Substitutions in a nanobody directed at an abasic site processing protein

The nanobody covers a surface of the abasic site processing protein from Hymenobacteraceae where strands and their neighbouring loops meet a short helix and the extended C-terminal tail. This surface mixes nonpolar side chains, charged groups and exposed backbone. All structures and binding outcomes described here come from computation, not from experiment.

Target sequence: MCGRYSVNPKAKGASRAVKLLQKAEAEAHYNAAPSQGLPVITDEKPNEVQFFQWGLLPHWASGPDYHPKSINARAETLAEKNTFKQLLKRHRCLVPADGFYEWKKVGKTKIPYRILLKNEDLFTFAGLWDEWADKETGEVRHTFTIITTDANELVKPLHDRMPVLLHPGEEKLWLQEAPDADHLKLLHPYPSEEMKLYQVSPLVNSPTHESPEVVAPDTTTGTQGSLF

Starting nanobody sequence: QVQLQESGGGLVQPGGSLRLSCAASGFTDSTLIMSWVRQAPGEGREWVSSIWVRSGLTYYADSVKGRFTIARDNVKNTLYLLMDSLKSDDTAVYYCARVYSDGTTILVSWGQGTQVTVSS

In silico complex, binder last:
């Protein structure tokens, strides 16, 4: 399950979505976590950065306490799931990031790693969003979920799933109107050879640790250990 | 193989400035990240700043942000820490650390450290 990521608007990136994030002068999120309001770019407003809550609240939910608030949607089944199938048609988004975190289980411990592109650019996850309106108060909530796929060979030792990362040219294709089949073709694992990872300290474990230290490499030992 | 040697520490008054250097000798092609880490007497190590070698992206601990600047000279294979507006809390041994890959493992190399003392 992809449950944590980082987004630093000061990082470089070639995509238009990344440039919108940088122009918006958004704050960095070194430890983005579920329930937080985070930057997205939607198919509905493809030229602006909006801030949606991570953890999908479906428009048809009877109340704001509806569970589950899905933080991930599996690419393999999202066209069949009631929660996601209509969102694929008209509620797609890009989720800017510069890395994501996964934990490798080693015995009773979980060792956190940060995964990023080898070129260290900002990128986007493929996402879905929804708008829920409280029938009694008129309050509107915008929420999103991140689409996941099978892990590539780099991520697989840590977890069997990874988020769908889009190449810059794929971002426009994800947001534009197209048949479902054309969108689904974009939802595949990112190439392992274009990615890298390193161990970070356990500070990242608590989502309340939002300082830049959470992205720093763990240097408490002479090695960070073998990945395989 | 790769050796890291810090220099530029010393005694300085509060509000003063120092520039630390970390010279890398030997083969450095596989370096991912260079960091400054400090240790005050009787305390654990505290991360100060990092630079990603590929992109040049920099990160700073909140305690030093706006006062310290990390920089790297790729030609000389030298890492710098420009320290301005020094405070007594900045007194520590400052270590340079190199994070690199040997192809299968992520490794960390350390220098011996350089003392910074901020005292009035």
């Amino acid at each position: 399950m992809c449950g944590r990521y980082s987004v630093n608007p000061k990082a470089k990136g070639a995509s238009r979505a990344v440039k919108l994030l940088q122009k918006a002068e958004a704050e960095a999120h070194y430890n983005a976590a579920p329930s937080q309001g985070l930057p997205v770019i939607t198919d509905e407003k493809p030229n602006e950065v909006q801030f949606f809550q991570w953890g999908l609240l479906p428009h048809w939910a009877s109340g704001p306490d509806y569970h589950p608030k899905s933080i991930n949607a599996r690419a393999e089944t999202l066209a069949e799931k009631n929660t996601f199938k209509q969102l694929l048609k008209r509620h797609r988004c890009l989720v800017p990031a510069d890395g994501f975190y996964e934990w490798k289980k080693v015995g009773k411990t979980k060792i956190p790693y940060r995964i990023l592109l080898k070129n260290e650019d900002l990128f986007t996850f493929a996402g879905l969003w929804d708008e829920w309106a409280d029938k009694e108060t008129g309050e509107v909530r915008h929420t999103f979920t991140i689409i996941t796929t099978d892990a590539n060979e780099l991520v697989k030792p840590l977890h069997d799933r990874m988020p769908v990362l889009l190449h810059p040219g794929e971002e426009k294709l994800w947001l534009q109107e197209a048949p479902d089949a054309d969108h689904l073709k974009l939802l595949h694992p990112y190439p392992s050879e274009e990615m890298k990872l390193y161990q970070v300290s356990p500070l990242v474990n608590s989502p309340t640790h939002e300082s830049p230290e959470v992205v720093a490499p763990d240097t408490t030992t002479g090695t960070q250990g073998s990945l395989f | 193989q790769v050796q890291l040697q810090e220099s530029g520490g010393g005694l300085v008054q509060p509000g003063g400035s120092l520039r630390l250097s970390c010279a890398a000798s030997g083969f450095t092609d596989s370096t991912l990240i260079m960091s400054w880490v400090r240790q005050a007497p009787g305390e654990g190590r505290e991360w100060v700043s990092s630079i990603w070698v590929r992109s040049g992206l920099t990160y700073y601990a909140d305690s030093v942000k706006g006062r310290f600047t990390i920089a790297r000279d790729n030609v000389k294979n030298t890492l710098y820490l420009l320290m301005d507006s020094l405070k007594s809390d900045d007194t520590a041994v400052y270590y340079c650390a190199r994070v690199y890959s040997d192809g299968t493992t992520i490794l960390v190399s350390w220098g011996q450290g350089t003392q910074v003392t901020v005292s009035s």

Residues are numbered sequentially along each chain, not by an antibody scheme. At the outset, CDR2 lies against the loop around target E120, CDR1 meets target Y198 and P217, and CDR3 follows the tail. Each variant is made from and compared with the baseline, the best design up to that point.

The first variant carries V108Y in CDR3, where valine rests against target T219 and G222 and forms a backbone hydrogen bond with the latter. The substitution is predicted to be beneficial and enters the baseline. The nanobody shifts its position: the tyrosine contacts target P217 and G222 and hydrogen-bonds to the backbone of Q199, while its own backbone bonds to target T223. A larger ring with a polar tip probably suits this exposed stretch of chain, although the shift may also contribute.

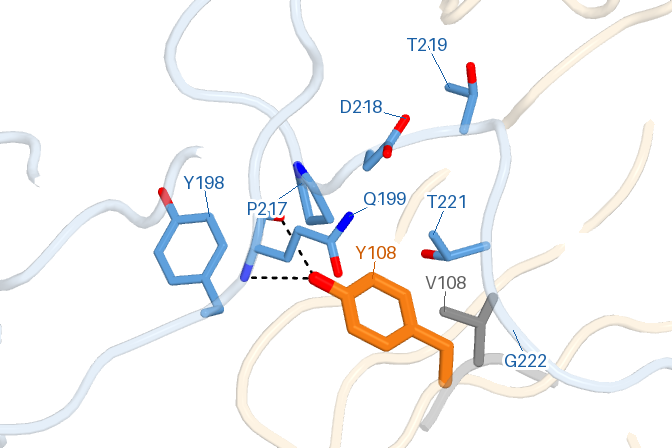
V108Y near target Q199, P217 and G222, with the old side chain in gray, the new one in orange and target residues in blue. Only one of the repeated predictions is pictured each time, with dashes for its possible hydrogen bonds; the discussion ignores those that don't recur across predictions.

V99Y/Y100W enlarges adjacent CDR3 residues. V99 touches target P217, whereas Y100 has no persistent partner. Predicted binding is reduced, and the pair is set aside. Y99 reaches target P217 and T219, W100 remains unengaged, and framework W110 gains target L227. However, binder Y108 loses its hold on target Q199 and P217. The added bulk may displace it, but the two substitutions cannot be judged separately.

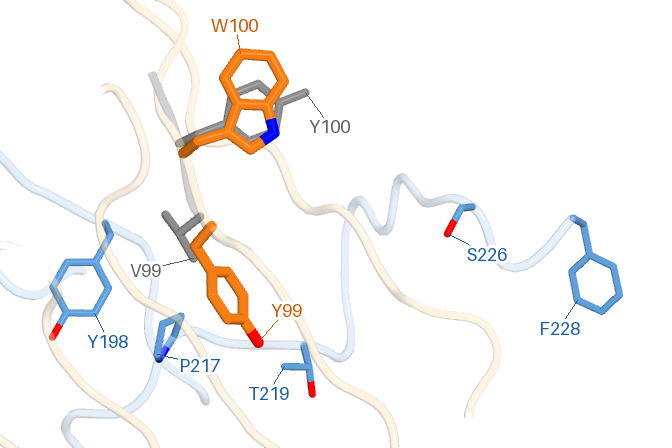
V99Y/Y100W with target Y198, P217 and T219.

I106T replaces a CDR3 isoleucine that, in the baseline, only grazes target L197 and Y198. Predicted binding is improved, and threonine is carried forward. It lies against target Y198 and Q199 and takes over the hydrogen bond to the Q199 backbone, while binder Y108 turns to the backbone of target D218. Binder S101 also bonds to the backbone of target L197, and binder L32 meets target K196. A short hydroxyl-bearing side chain seems to let the loop settle along this strand.

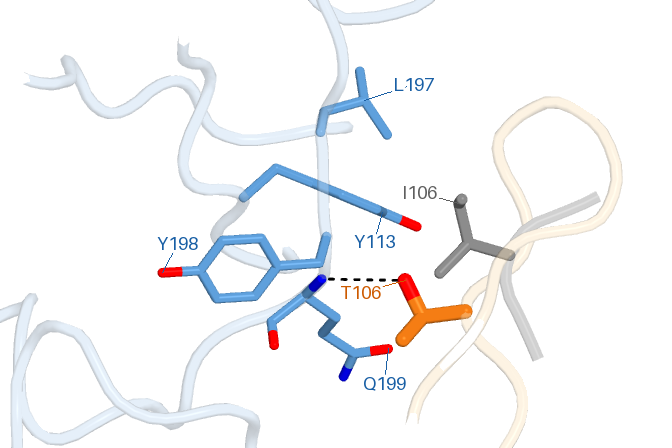
I106T beside target L197, Y198 and Q199.

Y108V restores the original valine in place of the tyrosine that now contacts target D218 and bonds to its backbone. The reversal is predicted to be deleterious, so tyrosine stays. Valine touches only target T219, and framework V37 loses its contact with that residue. The comparison suggests that the reach and hydroxyl of tyrosine remain useful even with a different backbone partner.

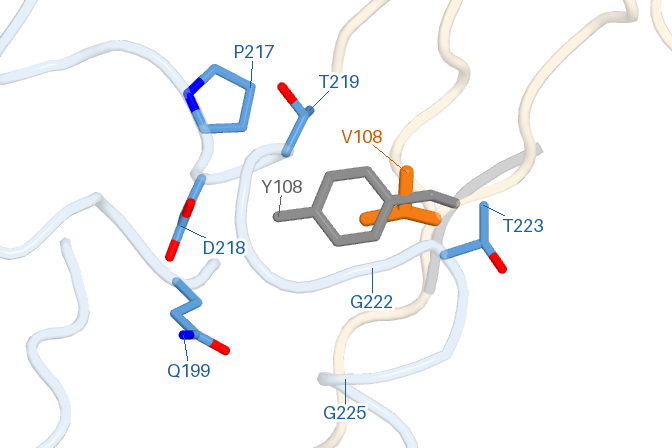
Y108V alongside target P217, D218 and T219.

In CDR2, W52Y alters a tryptophan that lies against target E120, Y198 and V215. Predicted binding is essentially unchanged, and the baseline stands. The tyrosine hydrogen-bonds to target R114 and Y198 and exchanges contact with V215 for L116. The new bonds may do little more than repay the cost of removing water from the polar groups.

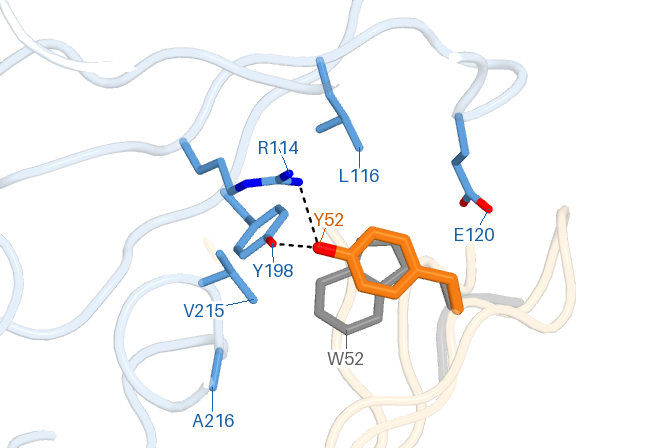
W52Y among target R114, L116, E120, Y198 and V215.

W52F/T104L changes the same tryptophan together with a CDR3 threonine, which touches target P157 and bonds through its backbone to target Y113. The combination is predicted to be beneficial and becomes the baseline. F52 keeps the tryptophan's partners and adds target L116, while binder L57 gains target A11. Binder L104 preserves the backbone bond and nestles among target K104, Y113, P157, L158 and L197. Covering this largely nonpolar patch is a plausible source of the gain, though neither substitution is tested alone.

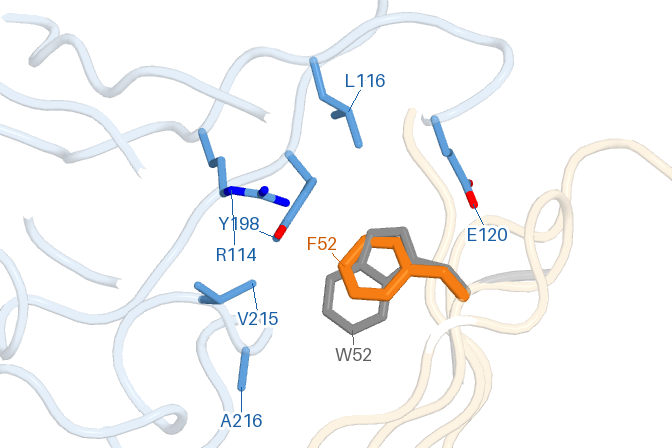
W52F among target L116, E120, Y198 and V215.

T106R puts a long, positively charged side chain where threonine bonds to the backbone of target Q199. Predicted binding is reduced, and threonine is retained. Arginine lies along target Q199 and D218 and bonds to the D218 backbone instead. A bond at the end of a flexible side chain is probably a poor exchange for a compact attachment to the strand.

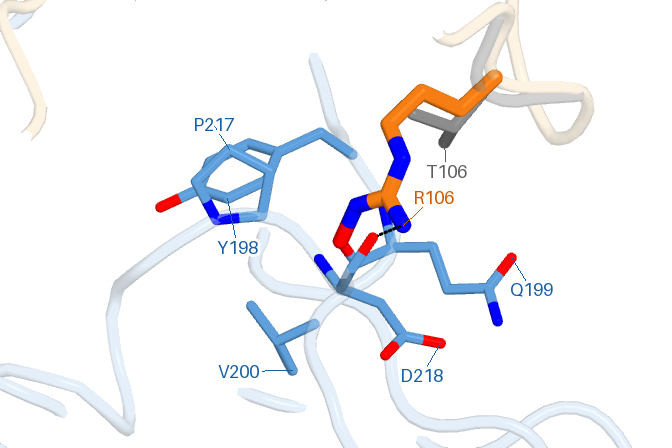
T106R near target Q199 and D218.

R54Q removes the charge from a CDR2 residue resting against target N119 and E120. The substitution is predicted to be neutral and is not adopted. Glutamine touches the same residues, which suggests that the arginine's charge adds little despite the nearby glutamate.

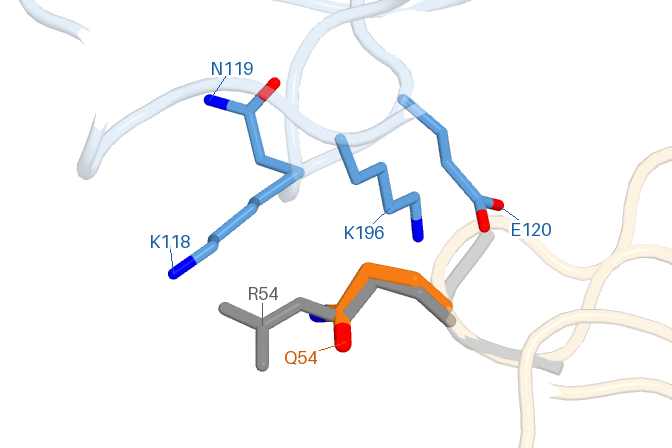
R54Q beside target N119 and E120.

V99M lengthens the CDR3 side chain that meets target P217. It is predicted to be deleterious, and valine remains. Methionine keeps that contact and adds target Y198, so the contacts alone do not explain the result. Together with the earlier variant containing V99Y, it hints that this position favors a compact residue.

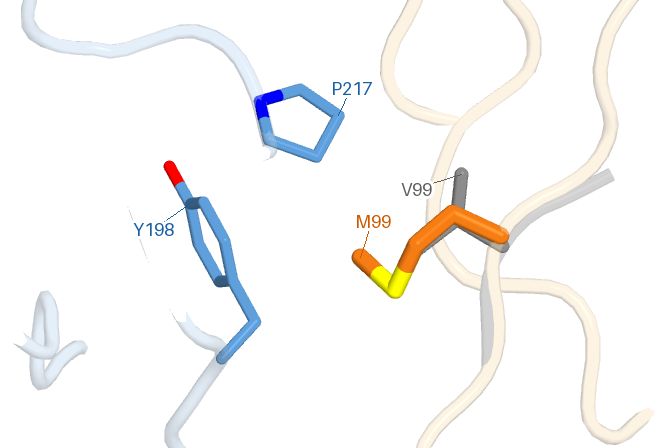
V99M with target Y198 and P217.

T106Y exchanges the threonine bonded to the backbone of target Q199 for a much larger hydroxyl-bearing residue. With predicted binding reduced, the baseline is kept. Tyrosine contacts target Y113 and Q199 and hydrogen-bonds to the latter, but the bond to its backbone is gone. So is the bond from binder S101 to target L197, and binder L32 and L104 lose target Y198 and K104, respectively. The ring probably holds the loop away from the strand.

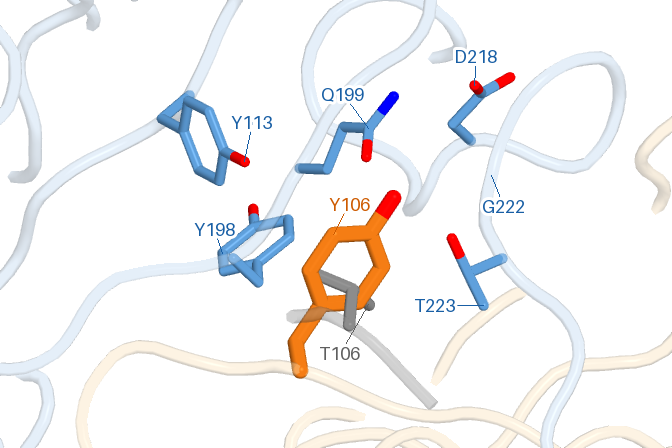
T106Y near target Y113, Y198 and Q199.

S55R replaces a CDR2 serine that touches target E120 and bonds to it through both side chain and backbone. Predicted binding is about the same, so serine stays. Arginine keeps the backbone bond, reaches target K12 and forms a salt bridge with target D121. Binder R54 meanwhile gains a backbone bond to target E120 and loses N119. The salt bridge, likely exposed to water, may simply offset the lost serine bond.

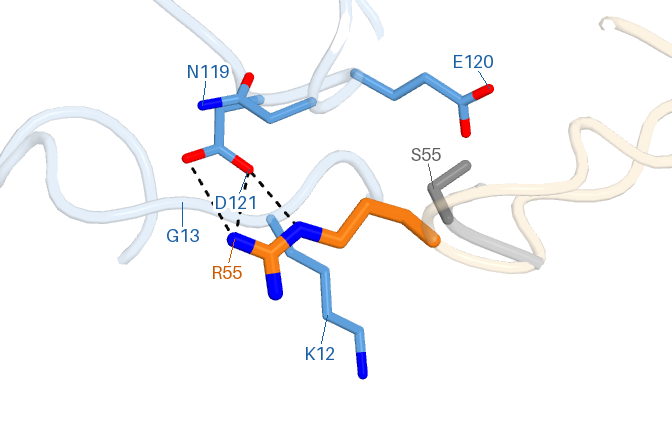
S55R with target K12, E120 and D121.

F52M substitutes a flexible nonpolar chain for the ring that contacts target L116, E120, Y198 and V215. The change is predicted to be neutral, and phenylalanine is kept. Methionine retains only target E120, binder V37 loses target T219, and the backbone of binder R54 gains a bond to target E120. The thinner contacts do not readily account for this tolerance, but an aromatic ring appears not to be essential.

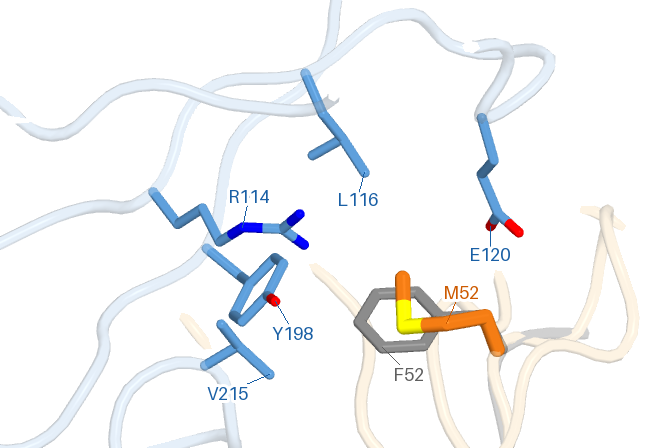
F52M among target L116, E120, Y198 and V215.

R54S sharply shortens the side chain lying against target N119 and E120. Predicted binding is effectively unchanged, as is the baseline. Serine keeps both partners, bonds to the backbone of target K118 and uses its own backbone to bond to target E120, while binder L32 loses target Y198. Water probably competes well for hydrogen bonds on this loop, limiting their value.

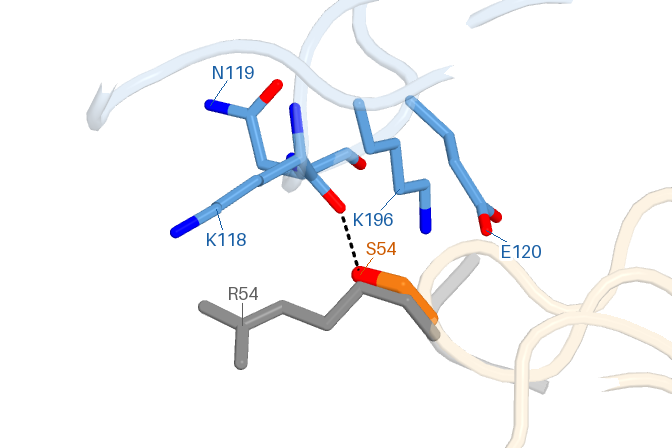
R54S beside target K118, N119 and E120.

L32F/R54H alters the CDR1 leucine that touches target K196 and Y198, along with the arginine beside target N119 and E120. The pair is predicted to be neutral and is not carried forward. Both new residues keep those partners, and H54 adds a backbone bond to target E120. Binder L104 trades target K104 for E153 and L154, binder T106 replaces S101 in bonding to target L197, and binder F52 loses target V215. These gains and losses may roughly cancel.

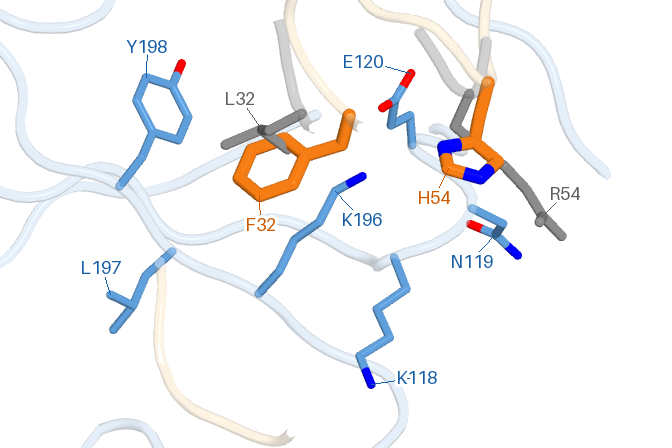
L32F/R54H with target N119, E120, K196 and Y198.

L104N/T106L reverses the polarity of two CDR3 positions: the leucine in the patch around target Y113, P157 and L158, and the threonine bonded to the backbone of target Q199. Predicted binding is reduced, and neither substitution is kept. N104 has no lasting contact, and L106 touches target L197 and Y198 without the hydrogen bond. Binder S101 and L32 lose those same target residues, respectively, while binder Y108 moves from target D218 to Q199 and binder Q1 meets target F228. Each new side chain seems mismatched to its surroundings, but their shares of the loss are unknown.

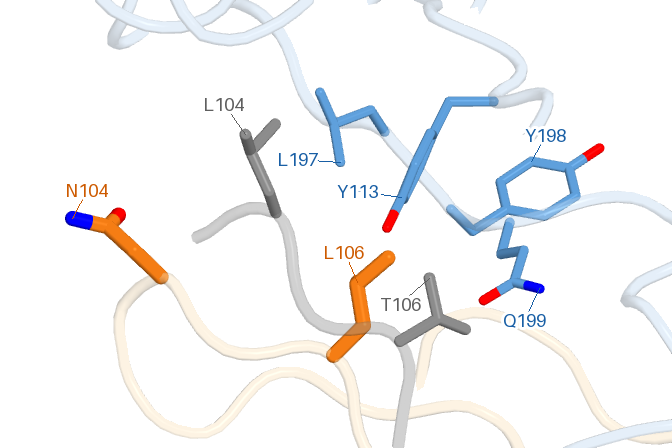
L104N/T106L near target Y113, L197, Y198 and Q199, with the old binder superimposed on the new pose.

L32I moves the branch point of the CDR1 side chain that contacts target K196 and Y198. This is predicted to be neutral, and leucine remains. Isoleucine keeps only target Y198, and binder L57 loses target A11, suggesting that the missing contacts contribute little.

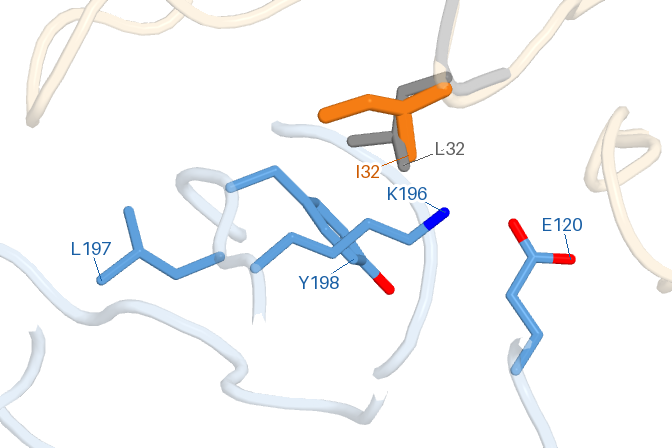
L32I beside target K196 and Y198.

F52N places a small polar amide where phenylalanine meets target L116, E120, Y198 and V215. Predicted binding is greatly reduced, and the baseline stands. Asparagine touches only target E120, binder R54 loses target N119, and binder Y59 loses its hydrogen bond to target N8. Methionine gives up the same direct contacts without penalty, so the likelier cause is the loss of nonpolar bulk, which may both exclude water and support the shape of CDR2.

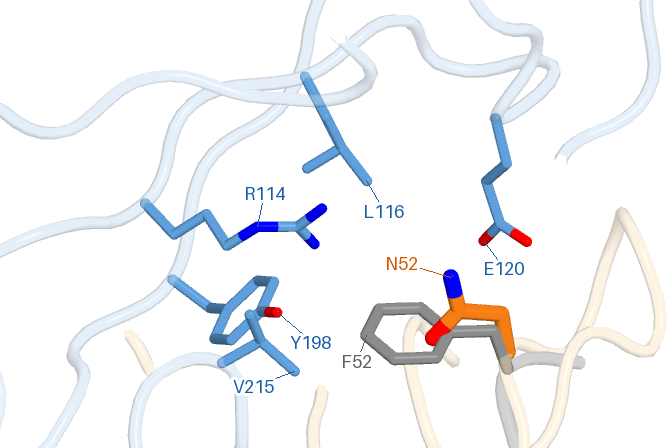
F52N among target L116, E120, Y198 and V215.

The best design overall carries W52F/T104L/I106T/V108Y. Its predicted binding is greatly improved over that of the starting nanobody, and its interface is modelled with confidence.

Final nanobody sequence: QVQLQESGGGLVQPGGSLRLSCAASGFTDSTLIMSWVRQAPGEGREWVSSIFVRSGLTYYADSVKGRFTIARDNVKNTLYLLMDSLKSDDTAVYYCARVYSDGLTTLYSWGQGTQVTVSS

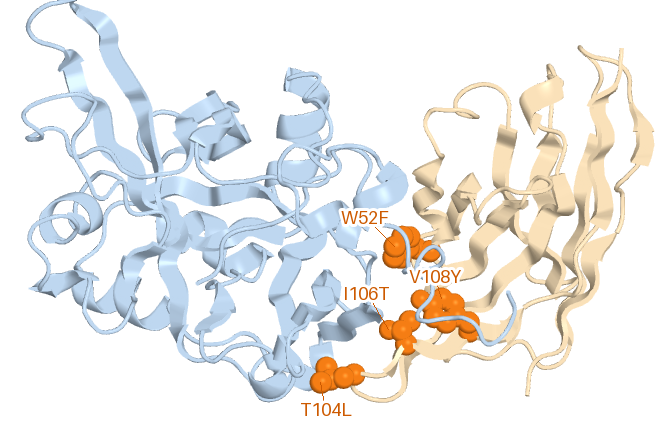
The final complex, with the target in pale blue, the nanobody in pale orange and the side chains that differ from the start as orange spheres.

The predictions favor a binder whose CDR3 combines nonpolar packing with hydrogen bonds to the target's backbone: leucine at 104 in the patch around target Y113, P157 and L158, threonine at 106 against target Q199, and tyrosine at 108 reaching target D218. In CDR2 they favor a sizeable, mostly nonpolar residue at 52, facing target L116, Y198 and V215, where phenylalanine and methionine fare alike. Binder I33, W47, Y59 and W110 provide further contacts, but their preferences are untested.

The choices predicted to weaken binding are a small polar residue at 52, long or bulky residues at 99 and 106, valine at 108, and reversed polarity at 104 and 106 together. Binder positions 32, 54 and 55 accept the substitutions examined, and extra hydrogen bonds or a salt bridge on the loop around target E120 bring no predicted advantage.